Client: The target is bacterial dihydrofolate reductase: MTIISLIAALDEKRGIGKNNQLLCHLPADLKHFKNITMGKPIIMGRKTFESIGKPLPGRQNIVLSKKMTSTPEVEVFPSLEEALAYTDQKEEIMIIGGANVFSAALPKAQRMYLTYIHHQFDADVFFPDFDMNEWESEKDNFYARDEKNLFDLTFRNLRRKK

The starting minibinder is: GKTVDEVIEELKKLKEESEDPEEKELIEEIILVVEFTANARKWLPSVVFYVRADIEHVSPDLKRILRELVKASGVTSEAAKELLELAQ

The predicted pose of the binder on its target:
Amino acid sequence: MTIISLIAALDEKRGIGKNNQLLCHLPADLKHFKNITMGKPIIMGRKTFESIGKPLPGRQNIVLSKKMTSTPEVEVFPSLEEALAYTDQKEEIMIIGGANVFSAALPKAQRMYLTYIHHQFDADVFFPDFDMNEWESEKDNFYARDEKNLFDLTFRNLRRKK
Amino acid sequence: GKTVDEVIEELKKLKEESEDPEEKELIEEIILVVEFTANARKWLPSVVFYVRADIEHVSPDLKRILRELVKASGVTSEAAKELLELAQ
Repeated sequence: MTIISLIAALDEKRGIGKNNQLLCHLPADLKHFKNITMGKPIIMGRKTFESIGKPLPGRQNIVLSKKMTSTPEVEVFPSLEEALAYTDQKEEIMIIGGANVFSAALPKAQRMYLTYIHHQFDADVFFPDFDMNEWESEKDNFYARDEKNLFDLTFRNLRRKK
Repeated sequence: GKTVDEVIEELKKLKEESEDPEEKELIEEIILVVEFTANARKWLPSVVFYVRADIEHVSPDLKRILRELVKASGVTSEAAKELLELAQ
């Protein structure tokens, strides 16, 4: 059975973006993101894809849009349900954003890979609220800020209880 | 001219060849941000920030590749000028 996973970096108020852009580019989080997603299907909304501006290498790039046309490097589906059906042969599928896609996928998800950035940005887009009682936390990995990572990070892996 | 993707391949090769662990990590961080977005106006300031933090570990070969990265970006922003200065 395919595992549906969400991956996101959140500030202290669950902010994930501002003006269709990530809040910051922290190398430790980018490395974590690449390590978790490499070799897996990644599903994203059109605005998230446009913000990135290209398919991410080494991953099957899937974009949810009713207007975009598929290319050899980017597969397009009009709905999350169709994208999930297309990838149901995979071991794990990664939902990478944005907020609307996270909200639609959350009820179906079995895992979340959350990076907590220990800072509050001026965000205008947020990760959906979720009930922590429904989730079991694995060991948290703390990453202390350094010269290139301006904020402390906590990498938290969650698995749905049941 | 080289494309950004061609410069990324040169960075990967230098990362494998470098004997300085700090340079290898810096190269990986540059690759991560440049691969994450096509928008050079967004990744150039990050590359400047990373290079400045580790300037004493930037080899002559990495300086040459960073100049090629700026050329491949096609961007003439303040960050692009700063990266050229750091890569002299």

Consultant: Every structure and binding outcome here is computed rather than measured.

Client: In the first round, does Y50Q in the binder impair binding?

Consultant: Yes, predicted binding is badly impaired. Y50, on the binder's third helix, rests against target P27 and K148 and hydrogen bonds to the backbone of target H25. Glutamine loses that bond and only grazes the other two, which suggests the site needs a broad ring. The tyrosine stays.

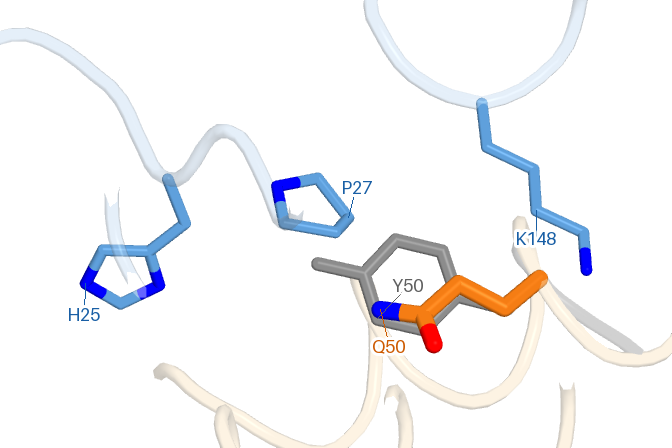
Y50Q beside target H25, P27 and K148, with the old side chain gray, the new one orange and target residues blue. Here and below, any dashes link polar atoms that lie close in one sampled model; the text goes by what most predictions agree on, which may be fewer bonds.

Client: What happens to affinity with Y50W?

Consultant: Predicted affinity rises. Tryptophan also gives up the hydrogen bond, but it lies against target H25, P27 and K148, and its larger surface probably compensates. Elsewhere, binder E25 replaces E28 in a salt bridge to target K31. Y50W is carried forward.

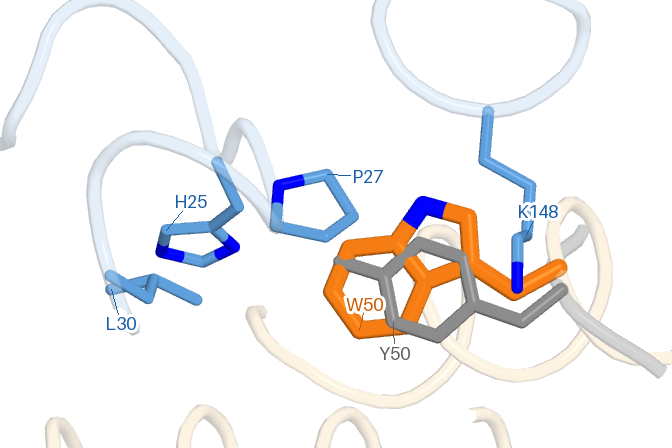
Y50W beside target H25, P27, L30 and K148.

Client: Which direction does affinity move with L26Q/A53K?

Consultant: Sharply downward in the prediction. Binder position 26, on the second helix, only brushes target K148 either way. A53 sits against that lysine, whereas K53 hardly reaches it. Like charges may repel, but the two changes share the result, and both are dropped.

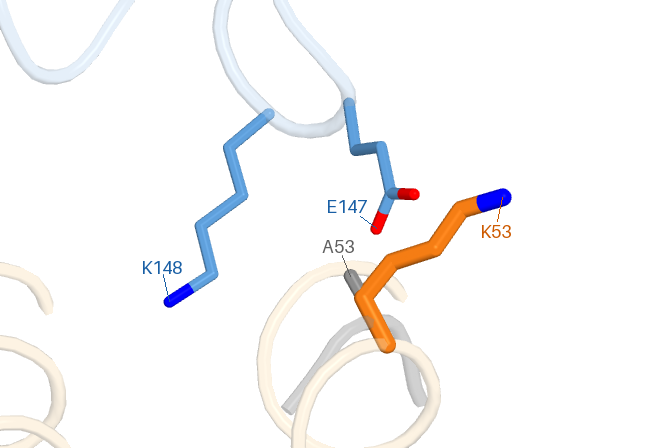
A53K beside target E147 and K148.

Client: Does the E28Q/F49Y variant bind more tightly than the best design so far?

Consultant: No, predicted binding is far weaker. Binder E28 has no stable partner at this stage, while F49 lies against target E147, K148 and L150. The variant cannot be placed reliably on the target, so there are no new contacts to explain the loss. Neither change is kept.

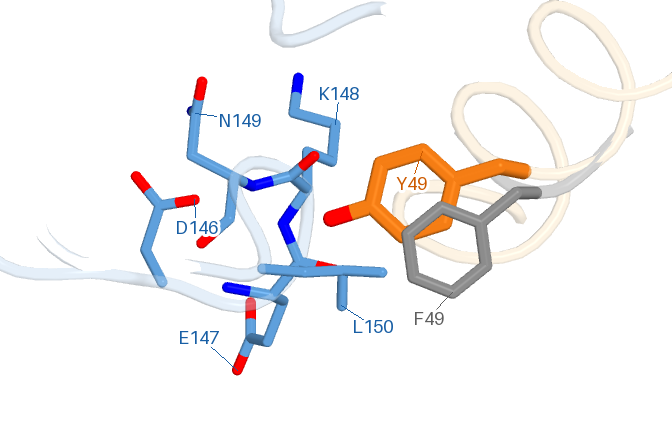
F49Y overlaid on the earlier design's pose, near target E147, K148 and L150.

Client: Is binding worse or better with E35V/A38M?

Consultant: Much worse, as modelled, so both are discarded. Binder E35 touches target P57, and A38, in the following loop, nestles against target G53 and K54 while bonding backbone to backbone with I52. Methionine might crowd that close approach, but the variant's placement is too uncertain to tell.

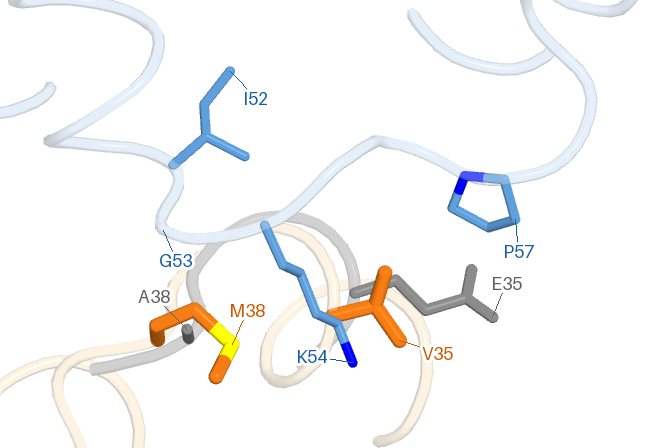
E35V/A38M near target I52, G53, K54 and P57.

Client: Is E25I/W50S neutral for binding?

Consultant: No, it is predicted to be very detrimental. Isoleucine forfeits the salt bridge to target K31, and serine keeps target K148 but loses H25 and P27. Either loss could matter, and the binder retains E25 and W50.

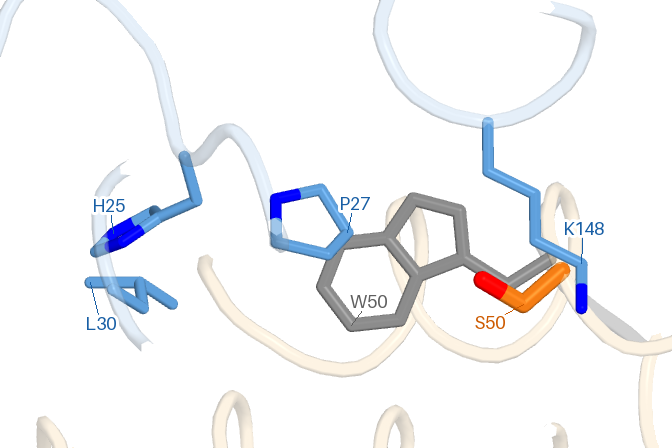
W50S beside target H25, P27, L30 and K148.

Client: Does S46Y/F49L impair binding?

Consultant: No, it improves predicted binding. On the binder's third helix, Y46 trades serine's hydrogen bond to target H25 for packing against C24 and H25. The smaller L49 keeps only target L150, while binder W50 gains a hydrogen bond to the backbone of target K148. The added ring may outweigh the lost one, though neither change is isolated. Both join the best design so far.

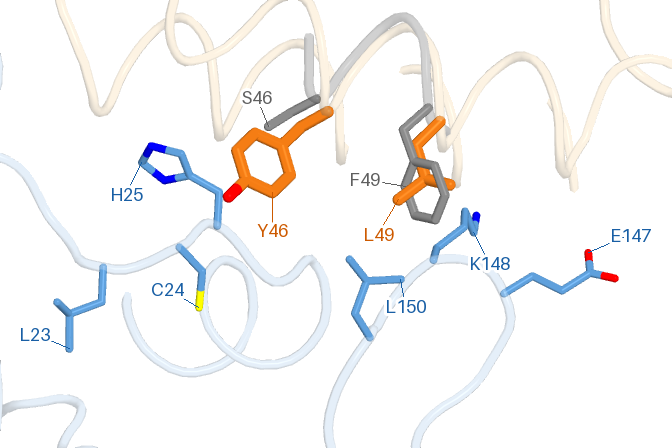
S46Y/F49L beside target C24, H25, E147, K148 and L150.

Client: What happens to affinity when L32T is introduced?

Consultant: Computed affinity falls. L32, on the binder's second helix, spans target L30, K31 and K34, but threonine reaches only L30. Leucine's longer nonpolar side chain probably suits the hydrocarbon stems of those lysines, and it stays.

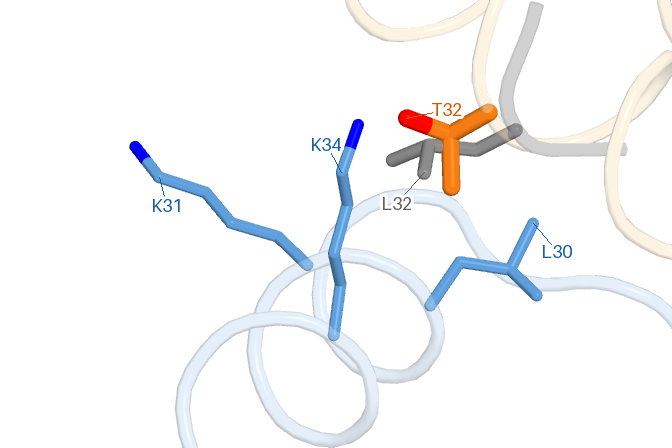
L32T beside target L30, K31 and K34.

Client: Which way does affinity move with F36W/D54I?

Consultant: Steeply downward, by prediction. Binder F36 sits among target L22, L30, F33 and L56, and tryptophan keeps these while adding H25 and I52. Isoleucine, however, loses D54's salt bridge to target K148, and binder A38 loses a backbone bond to target S51. The missing charge or the extra bulk could be responsible, and both changes are dropped.

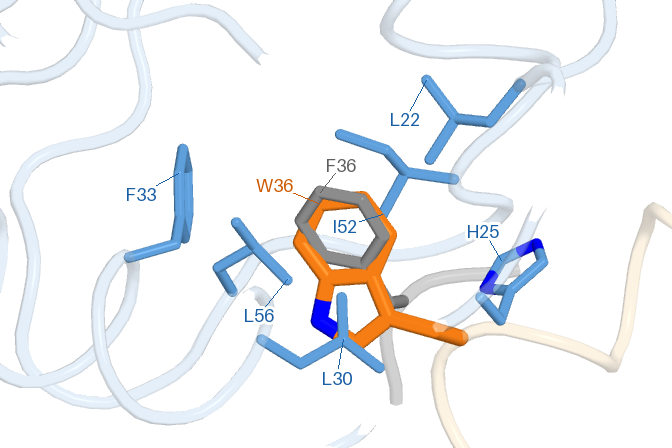
F36W among target L22, H25, L30, F33, I52 and L56.

Client: Does E22K/F36R bind more tightly than the best design so far?

Consultant: Yes, it is predicted to bind more tightly. R36 still lies against target L22, L30 and F33, presumably through its hydrocarbon stem, though it loses L56. Binder position 22 has no lasting contact before or after. Binder T37 gains a hydrogen bond to target Q21, and L49 now touches target K148, but the contacts don't clearly explain the gain. Both changes are carried forward.

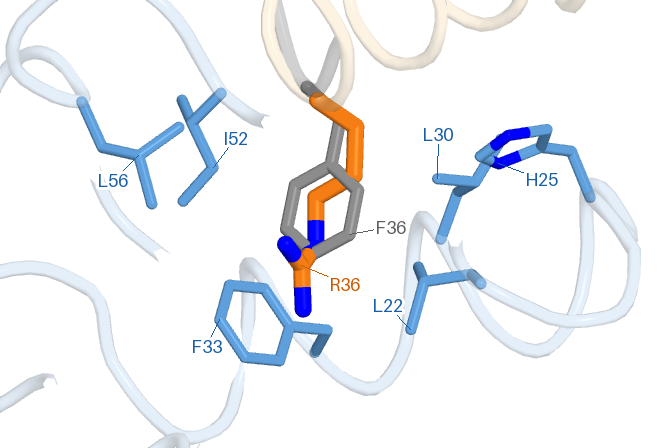
F36R among target L22, L30, F33 and L56.

Client: Is binding worse or better with T37M/D54Y?

Consultant: Far worse in the prediction. The binder's loop residue T37 bonds to target Q21 and touches H25, while D54 pairs with target K148. Bulkier replacements would plausibly disrupt both polar links, though no dependable complex emerges to show it. Neither is kept.

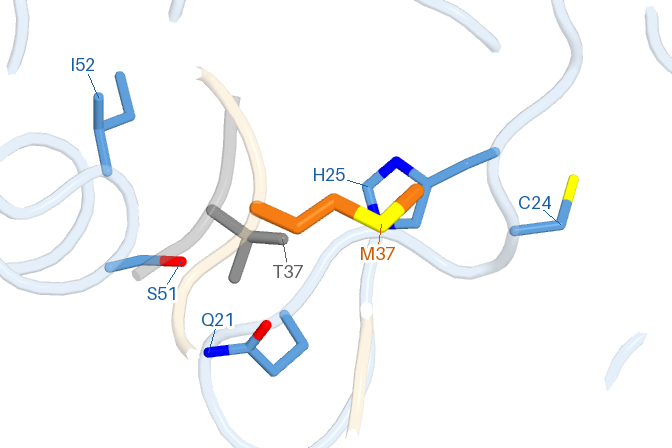
T37M overlaid on the earlier design's pose, near target Q21, H25 and I52.

Client: Is W50K a neutral change?

Consultant: No, it is expected to be highly detrimental. W50 covers target P27 and K148 and bonds to the latter's backbone. With lysine, the binder finds no convincing position. Losing the ring and putting a positive charge near target K148 are both likely costs, so tryptophan stays.

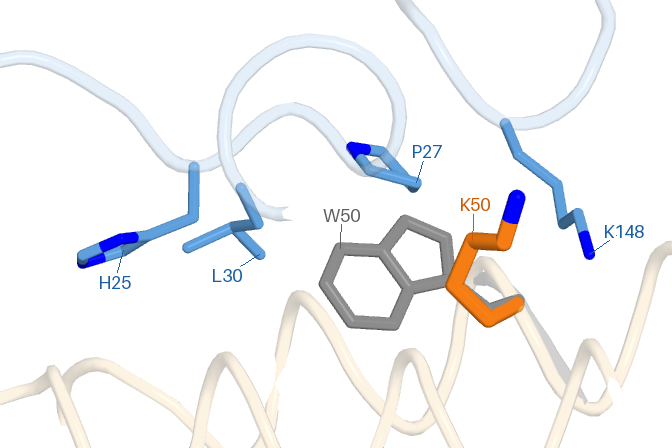
W50K overlaid on the earlier design's pose, near target H25, P27 and K148.

Client: Does E29Q/L32S impair binding?

Consultant: Yes, modelled binding is severely impaired. Binder E29 touches target P27 and forms salt bridges with K31 and K148, while L32 covers target L30, K31 and K34. This round removes both charge and nonpolar surface from the second helix, but the resulting arrangement is too uncertain to show which matters more. Both changes are discarded.

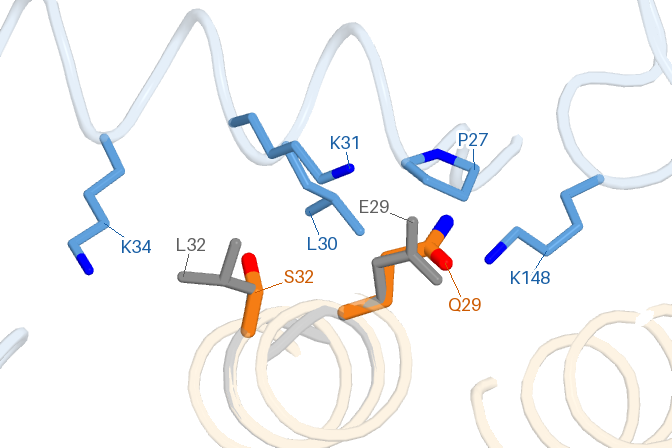
E29Q/L32S overlaid on the earlier design's pose, near target P27, L30, K31, K34 and K148.

Client: What happens to affinity with E28Q alone?

Consultant: Predicted affinity falls. In the best design so far, E28 forms a salt bridge with target K34, which glutamine only skims. Binder E25 and E29 also lose their bridges to target K31. The negative charge seems useful facing these lysines, and E28 stays.

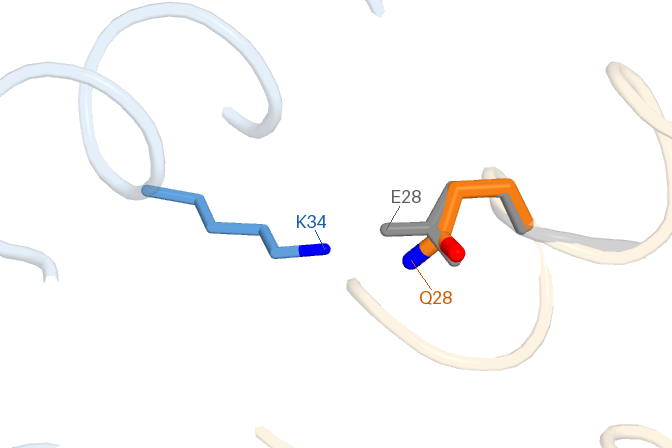
E28Q beside target K34.

Client: Which direction does affinity move with E29D/T37Q?

Consultant: Nowhere much; the prediction stays about level. D29 preserves the salt bridges to target K31 and K148, and Q37 still bonds to target Q21 and touches H25. Similar chemistry apparently does the same job, and the best design so far is unchanged.

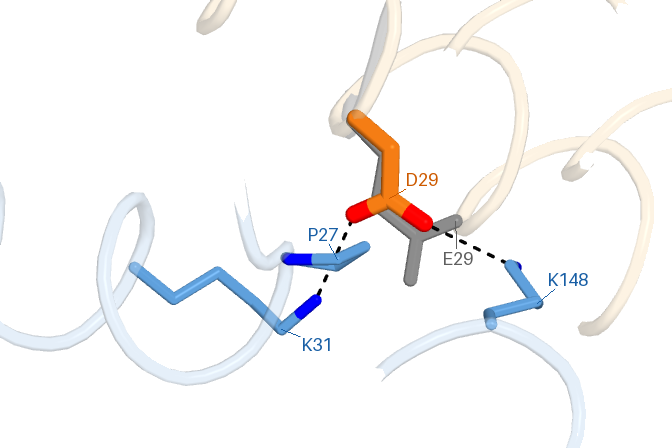
E29D beside target P27, K31 and K148.

Client: Does E25D/L49R bind more tightly than the best design so far?

Consultant: No, predicted binding is essentially unchanged. D25 maintains the salt bridge to target K31. R49 loses target K148 but still leans on L150, perhaps using its stem as leucine uses its side chain. Neither change is adopted.

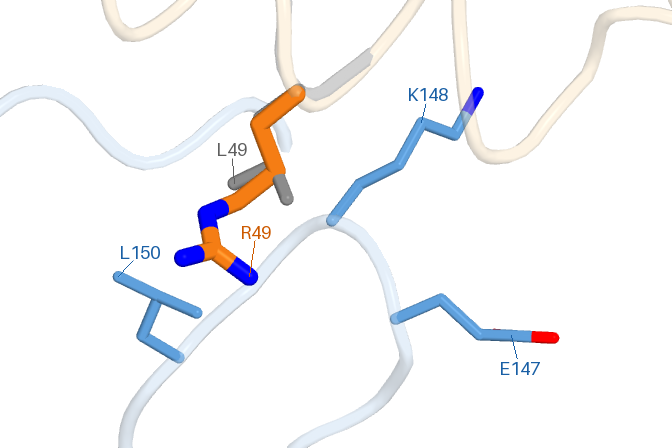
L49R beside target E147, K148 and L150.

Client: Which design is best overall?

Consultant: The one carrying E22K/F36R/S46Y/F49L/Y50W, which is predicted to bind far better than the start: GKTVDEVIEELKKLKEESEDPKEKELIEEIILVVERTANARKWLPYVVLWVRADIEHVSPDLKRILRELVKASGVTSEAAKELLELAQ

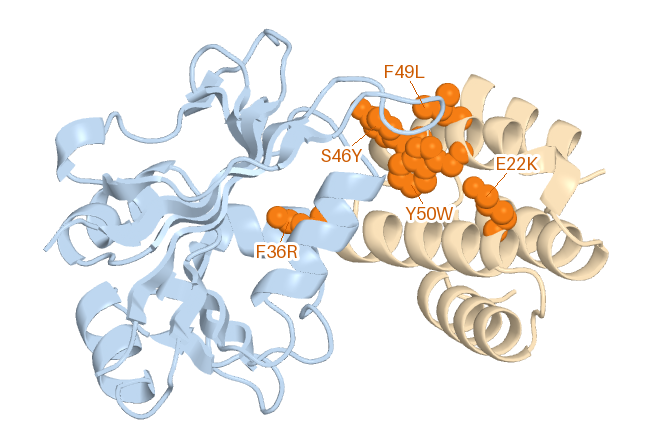
The whole final complex, with the target pale blue, the binder pale orange and side chains that differ from the start as orange spheres.

Client: What does this target want from a binder?

Consultant: The predictions favor acidic side chains facing target K31, K34 and K148, supplied by binder positions 25, 28, 29 and 54. Only position 28 has a single change supporting that, while aspartate appears acceptable at 25 and 29. For packing, they favor a large aromatic at 50, with tryptophan ahead of tyrosine, and leucine at 32.

Paired changes give less certain support to tyrosine at 46 against target C24 and H25, and to arginine at 36 against target L22, L30 and F33, introduced alongside binder K22. Leucine or arginine can serve at 49, and threonine or glutamine at 37 can bond to target Q21.

The predictions argue against glutamine or lysine at binder position 50, small polar residues at 32, and removing the acids that face the target's lysines. They also lean toward keeping the close-fitting alanines at 38 and 53, although larger residues there appear only in paired changes.